# Side-chain changes in a nanobody against a universal stress protein

## The starting design

The starting design is a 124-residue nanobody (VHH) that sits across strands, helices and a loop of a universal stress protein from a Chloroflexota bacterium. All structures and binding outcomes here are computed, and none is measured.

Target sequence: MKYSNILIAVSGLDVDDEAILIASDLAKRDRAKLLAVYVIEVERAMPLDAEQSVPIQRAEQILARAQNSAKRAGTTIETDLLQSRAAGPALVDEARERGVDLIIVGVPFRKRLENFYVGATASYLLKNAACRVWLCRQAAPDDKNVRADKK

Starting nanobody: QVQLVESGGGLVQTGDSLRLSCAASGRTSEVRNMGWFRQAPGKERELVAAISSFGRKTYYADFAKGRFTISRDNAKNMLYLRMSSLKPEDTAVYYCAARKYSLPLRVESYYPYWGQGTQVTVSS

Backbone model:
């Protein structure tokens, strides 16, 4: 399966870097375009278009980190920043508008879940996205992962 | 760096129509939302209309609704404002503005790139 347009939903967690690495490998293989998207979620008490100066600064740091991770992996990545009530619906709309054929979303490792839960954004994407969705679940702390050899 | 250059301003009479154009150049792949703002002498700059990256979302100020139409041509990196039924109150310098990211259209502080402006004068 070849991908042309890959969206990576970033959240400022360390797993973002793993998701970007995986996406970068696909982009080299398939010559796919990469887009990292962060969503500022606006409280219902605030107008949807309320100015978000401090959240924007944080968002730009998260997106810059994604760009640096892609660069270290030998690729370039576009960024976008959205402002919405909820990240899931915003990401689905962005993916549709951009012709995205794969969404990658990082999920942190959670050791003590009684029930499996991947988070609201990931759950929404799995239910509602029209394209393929990959969950990049962070490795368990005791897992001896095969390291990608650096080149 | 994004450069914006407006054109199409001039002197017209009440009731006339006019089309403003804005050419974007430089790192245009970073341009998402675009808009038109205006500033009359002695008044604060105000949003006229704004449009999203692919043209599916638009915003118009109340004074512009029904008279002005914003559009864009991404293949040519152009933004347009068609103004009809012009009034003396529409006399102002009109500015093209652009922003990185798909943030809300109405927030002026979200627009870091600005043109030099084009004068529109509507005589009675």

Numbering runs sequentially along each chain, with no antibody scheme.

CDR3 makes most of the interface. Its S102 hydrogen-bonds to target D80 and pairs backbone to backbone with target L81, while its Y101 and L103 lie against that same leucine. Binder P104, R106, V107, S109 and Y110 meet the target loop around D49 and E51. In CDR1, R32 forms salt bridges with target E78 and D80, and in CDR2, F54 rests on target E97 and R98.

Each variant is built from and compared with the reference, the best design so far. Changes always name binder residues.

## V107A

V107 in CDR3 rests against target loop residues D49 and E51. The predicted affinity for V107A is compromised. Alanine keeps D49 but loses E51, and binder Y101 and L103 lose some packing, although R32 and P104 gain some. Valine's extra bulk probably helps seat CDR3.

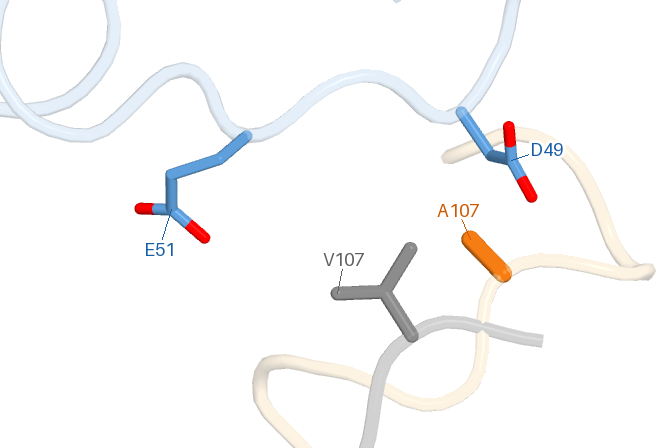
V107A beside target D49 and E51, with the old side chain gray, the new one orange and target residues blue. Throughout, dashed lines are the polar contacts of just the one model drawn; a bond that most other predictions lack is treated as absent in the text.

## K100G, Y101F and S102T

In CDR3, K100 grazes target T79, Y101 lies against target E60, L63, D80 and L81, and S102 bonds to the last two. For this variant, we'd expect binding to be far weaker than the reference's. No reliable pose emerges, so there are no new contacts to read. Glycine may loosen the loop, or branched threonine may crowd the strand, but the effects cannot be separated.

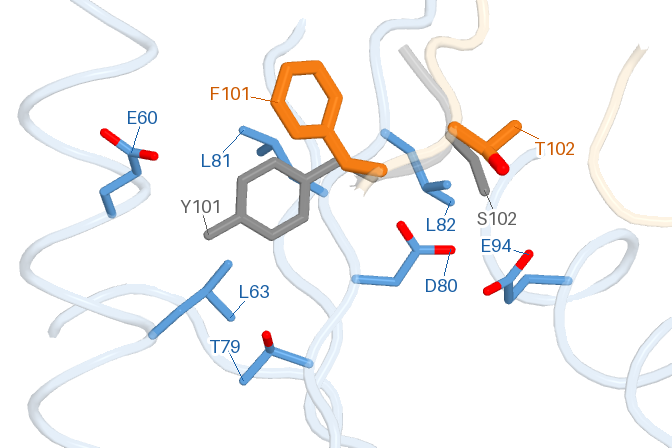
Y101F and S102T, laid onto the earlier design's pose, with target E60, L63, T79, D80, L81, L82 and E94.

## S53Q, R99Q and Y101W

S53 in CDR2 and R99 in CDR3 have no stable partners, while Y101 spans a target helix and strand. According to the prediction, this variant binds about as well as the reference, which stays in place. The pose differs, however. Binder W101 lies against target D49, L81, L82 and Q83 and hydrogen-bonds to E51. Binder Q53 makes a backbone hydrogen bond to target E97, and Q99 remains free. The new contacts may offset those given up.

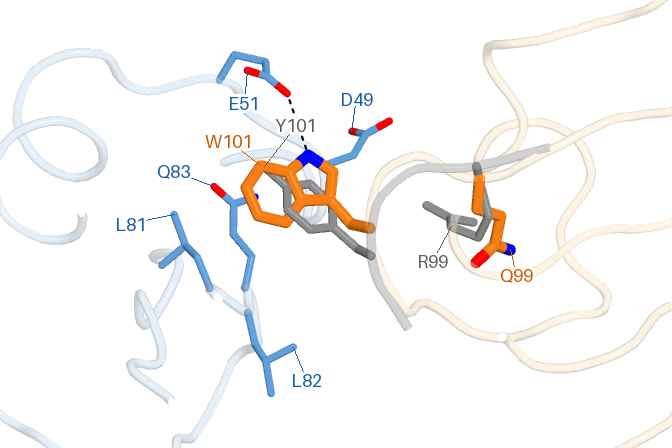
Y101W and R99Q, with the old binder laid onto the new pose, near target D49, E51, L81, L82 and Q83.

## Y101M

Here the tyrosine covering target E60, L63, D80 and L81 changes alone. Upon Y101M, the complex is predicted to form less readily. The pose shifts, leaving methionine against target E51, L81 and Q83, and binder R32 trades its salt bridge with target E78 for one with E60. A flexible chain may locate the loop less well than a broad ring.

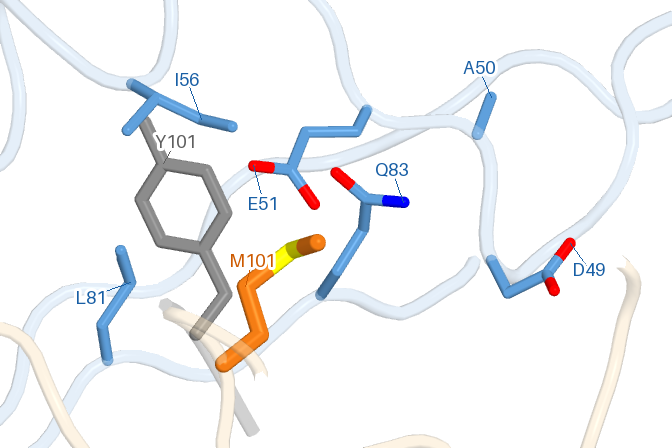
Y101M, with the old binder laid onto the new pose, near target D49, A50, E51, I56, L81 and Q83.

## P112V

P112, late in CDR3, makes no lasting contact with the target. The predicted affinity for P112V is improved, and this variant becomes the reference. Valine makes no lasting contact either, so the interface does not explain the gain. Releasing proline's backbone constraint might let CDR3 settle more favorably.

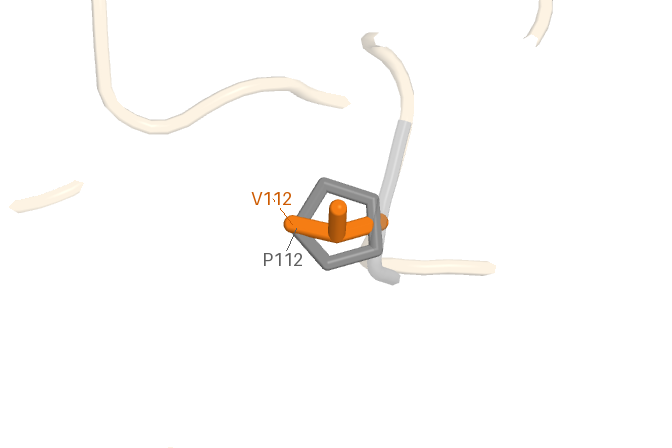
P112V, with no target residue close enough to draw.

## R32K, S53L and R99Q

Binder R32 pairs with target E78 and D80 but also presses against the like-charged target R98. Binder S53 now brushes target E97 and R98, and binder R99 has no stable partner. We'd expect this variant to bind more strongly than the reference, and all three changes are carried forward with P112V.

Binder K32 keeps the salt bridge to target E78 and the hydrogen bond to the T79 backbone, while simply resting on D80. It stays near target R98 without pressing on it. Binder L53 skims that arginine, and Q99 stays free. Less crowding of positive charges may help, but no single change can take the credit.

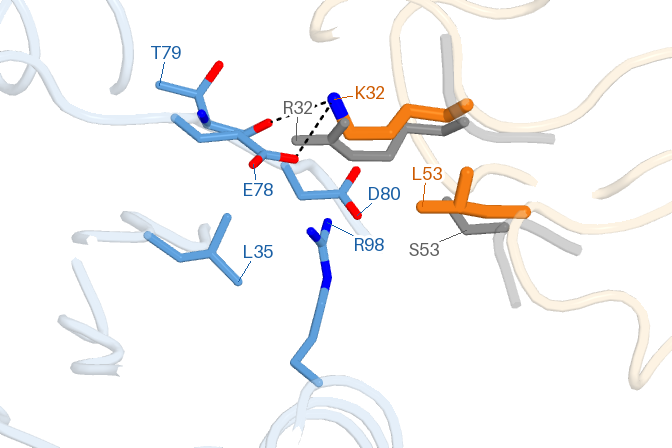
R32K and S53L with target L35, E78, T79, D80 and R98.

## Y110I

In the reference, Y110 of CDR3 lies on target E51 and I56 and hydrogen-bonds to Q83 and the backbones of A50 and Q52. According to the prediction, Y110I binds worse than the reference. Isoleucine holds none of these contacts, though binder L103 picks up target I56. It seems to lack both the reach and the polar tip this site suits.

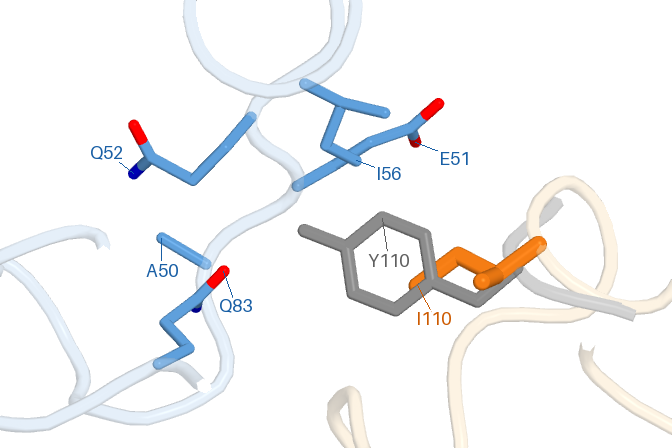
Y110I with target A50, E51, Q52, I56 and Q83.

## F54Y, S102G and V107A

Binder F54 covers target E97 and R98, S102 bonds to target D80 and L81, and V107 meets target D49 and E51. With these changes, the modelled complex forms much less readily. Y54 adds a hydrogen bond to target R98, but G102 retains only the backbone bonds and A107 scarcely reaches target D49. V107A was unfavorable alone, and losing the serine hydroxyl plausibly adds to the cost.

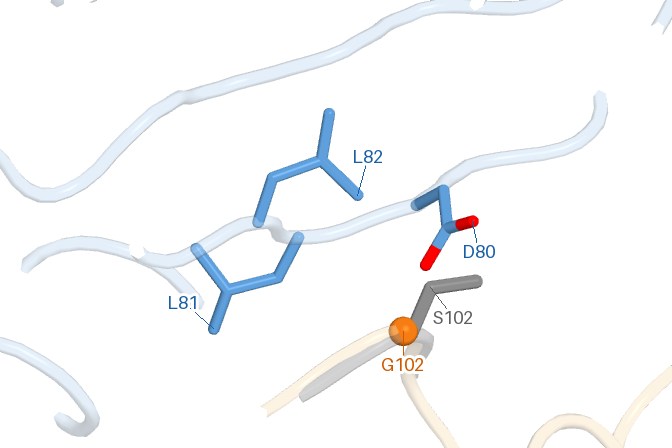
S102G with target D80, L81 and L82.

## R106H

R106 in CDR3, initially salt-bridged to target D49, only grazes it in the current reference. The computed affinity for R106H is compromised. Histidine both hydrogen-bonds to D49 and rests against it, so the contacts do not explain the loss. Arginine's positive charge may suit this acidic loop even without close contact.

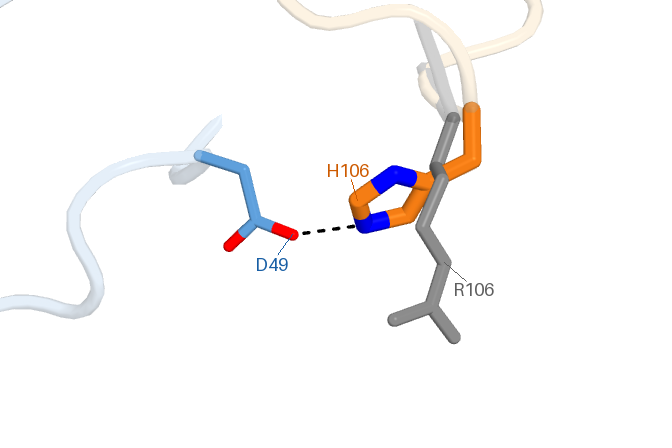
R106H with target D49.

## S102W

Binder S102 holds target D80 and L81 through its backbone and also offers D80 its hydroxyl. For S102W, we'd expect binding to be far weaker than the reference's. Tryptophan keeps the backbone bonds and reaches target L82, E94 and E97, but the side-chain bond disappears, and binder K32 loses its hold on target T79 and D80. Added surface apparently cannot replace a small donor beside the aspartate.

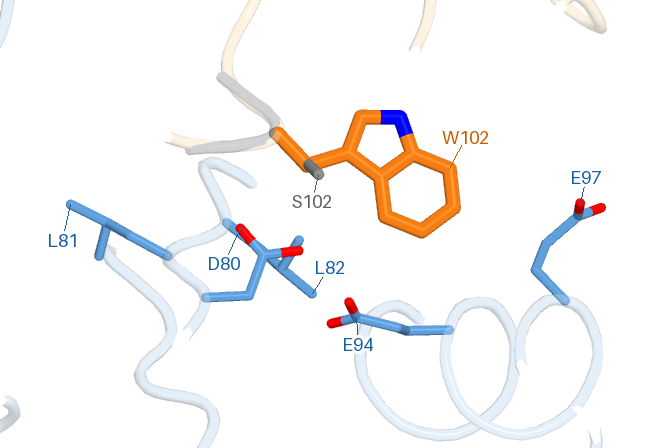
S102W with target D80, L81, L82, E94 and E97.

## L53H

L53 in CDR2 makes only glancing contact with target R98. According to the prediction, L53H binds much as the reference does, and leucine stays. Histidine is just as marginal a neighbor to R98, suggesting a tolerant position at the rim.

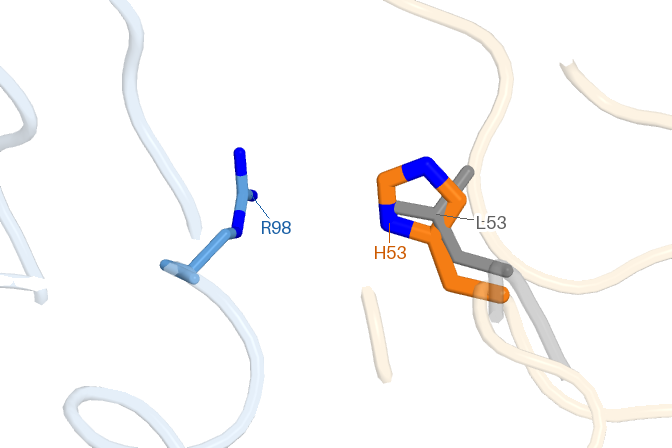
L53H with target R98.

## Y101F, V107P and Y110A

In the current reference, binder Y101 adds a hydrogen bond with target E60 to its packing, while binder V107 and Y110 hold the target loop around E51. Upon these changes, the complex is expected to form far less readily. F101 keeps the packing without the bond, P107 only skims target D49 and E51, and A110 has no stable contact. Weakening several CDR3 attachments together probably accounts for the large drop.

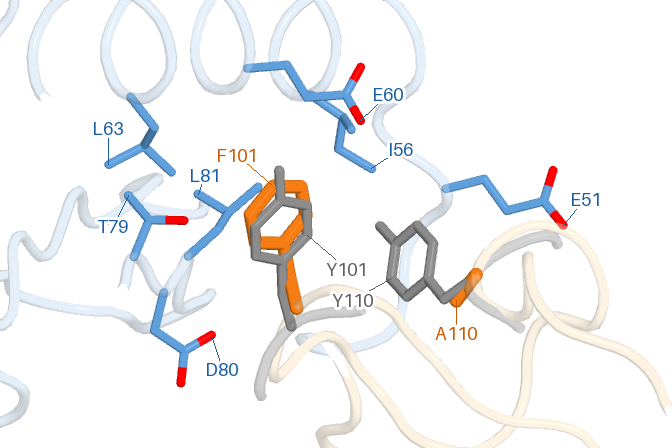
Y101F and Y110A with target E51, I56, E60, L63, T79, D80 and L81.

## R56L

R56 in CDR2 lies against target helix residue E97 and forms a salt bridge with it. The predicted affinity for R56L is essentially unaltered, and arginine stays. Leucine preserves the packing without the charge pair. That bridge seems to add little, perhaps because water competes for both charges.

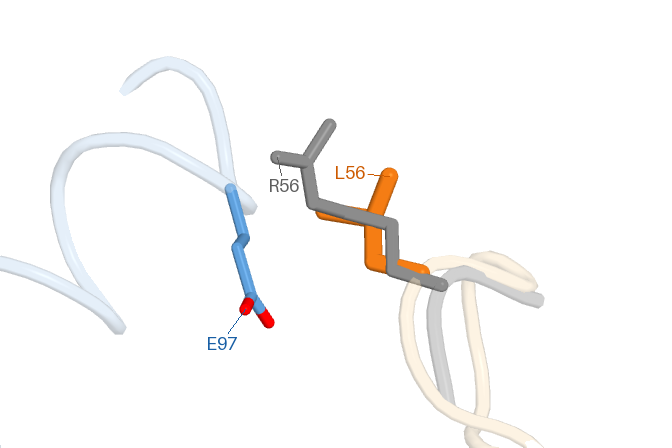
R56L with target E97.

## R56Y, Y101F and Y110F

Binder R56 pairs with target E97, Y101 bonds to target E60, and Y110 bonds to target A50, Q52 and Q83. For this variant, we'd expect much weaker binding than the reference's. All three new rings keep the packing, but those polar links vanish. Since R56L gives up the salt bridge harmlessly, the missing tyrosine hydroxyls are the likelier cause, though neither is tested alone.

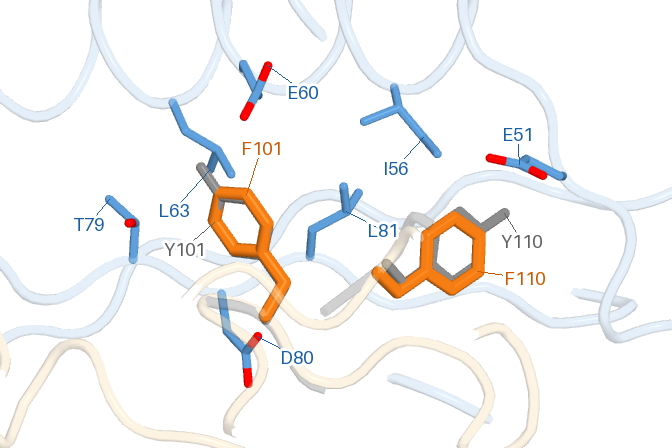
Y101F and Y110F with target E51, I56, E60, L63, T79, D80 and L81.

## Y110L

Binder Y110 links the target's loop backbone to Q83 while covering E51 and I56. According to the prediction, Y110L binds worse than the reference. Leucine merely brushes target I56 and makes none of the hydrogen bonds. As with isoleucine, hydrophobic character alone appears insufficient.

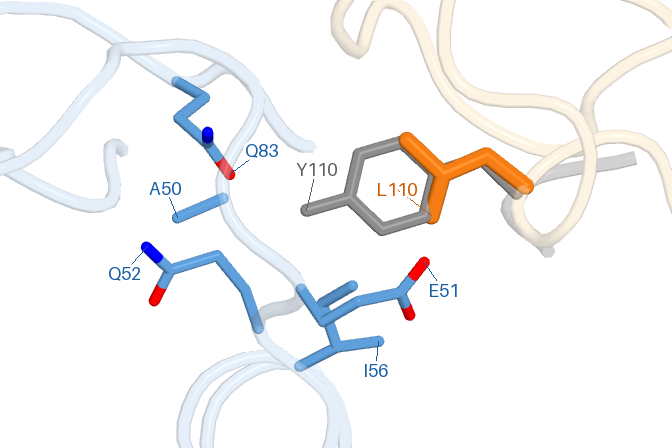
Y110L with target A50, E51, Q52, I56 and Q83.

## S29A

S29 in CDR1 hardly reaches target E78. Upon S29A, the modelled complex forms about as readily, and the reference keeps serine. Alanine has the same faint contact, so this hydroxyl probably contributes little.

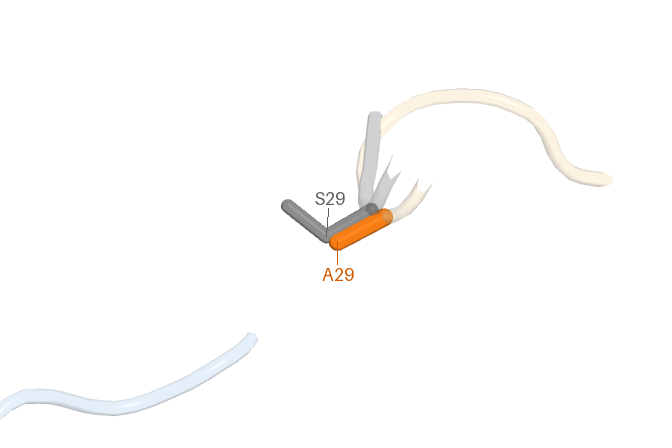
S29A, with no target residue near enough to draw.

## Y101H, S102T and L103D

These consecutive CDR3 residues all meet target L81, with Y101 also bonding to target E60 and S102 to target D80. The predicted affinity for this variant is severely compromised. Its pose is too uncertain to assign contacts. Aspartate would put a negative charge beside a leucine on an acidic surface, a plausible penalty, but the other changes may matter as much.

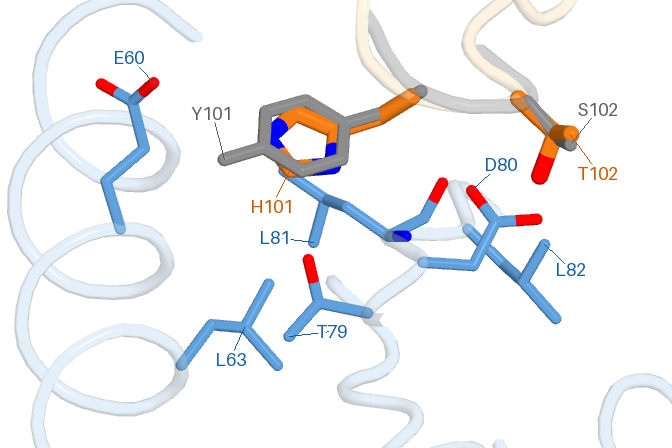
Y101H and S102T, laid onto the earlier design's pose, with target E60, L63, T79, D80, L81 and L82.

## S29N, S102A and S109D

Binder S29 grazes target E78, while binder S102 and S109 hydrogen-bond to target D80 and E51, respectively. We'd expect this variant to bind far more weakly than the reference. N29 remains peripheral, A102 keeps only its backbone bonds, and D109 sets a like charge against target E51. Binder K32 also loses its bond to target T79. The lost hydroxyl bonds and the repulsion probably both contribute.

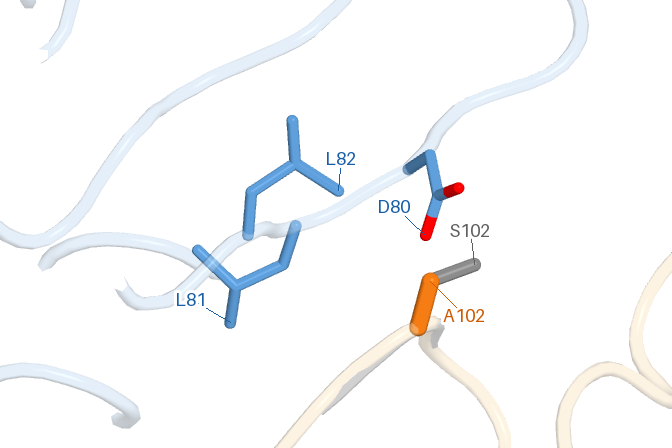
S102A with target D80, L81 and L82.

## The final design

The best design carries R32K, S53L, R99Q and P112V. It is predicted to bind far better than the start, with a confidently modelled interface.

Final nanobody: QVQLVESGGGLVQTGDSLRLSCAASGRTSEVKNMGWFRQAPGKERELVAAISLFGRKTYYADFAKGRFTISRDNAKNMLYLRMSSLKPEDTAVYYCAAQKYSLPLRVESYYVYWGQGTQVTVSS

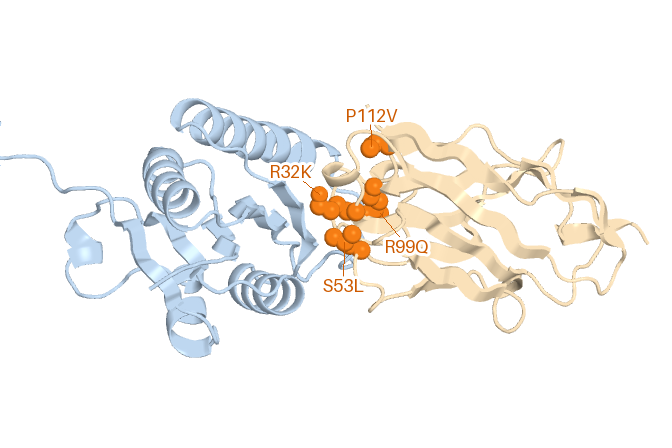
The whole final complex, with the target pale blue, the binder pale orange and side chains that differ from the start as orange spheres.

## What this target wants from a binder

The predictions favor a CDR3 that pairs with the target strand at D80 and L81 and offers hydroxyls to the surrounding acidic surface. Binder position 102 prefers serine: every variant replacing it fares far worse, although only tryptophan is tried alone. Position 110 favors tyrosine, for its ring and probably its hydrogen bonds. Position 101 favors a large aromatic, with tyrosine fitting this pose and tryptophan tolerated in a combination that binds in another. Valine at 107 and arginine at 106 each outperform their single replacement, while L103 and S109 are supported only by combined changes.

Outside that core, the predictions favor valine over proline at binder position 112, and K32, L53 and Q99 as a set. Positions 29, 53 and 56 each tolerate a substitution. The predictions argue against stripping the central CDR3 hydroxyls, replacing the interface tyrosines with aliphatic chains, adding bulk at 102 and, more tentatively, placing acidic side chains near target E51 or D80.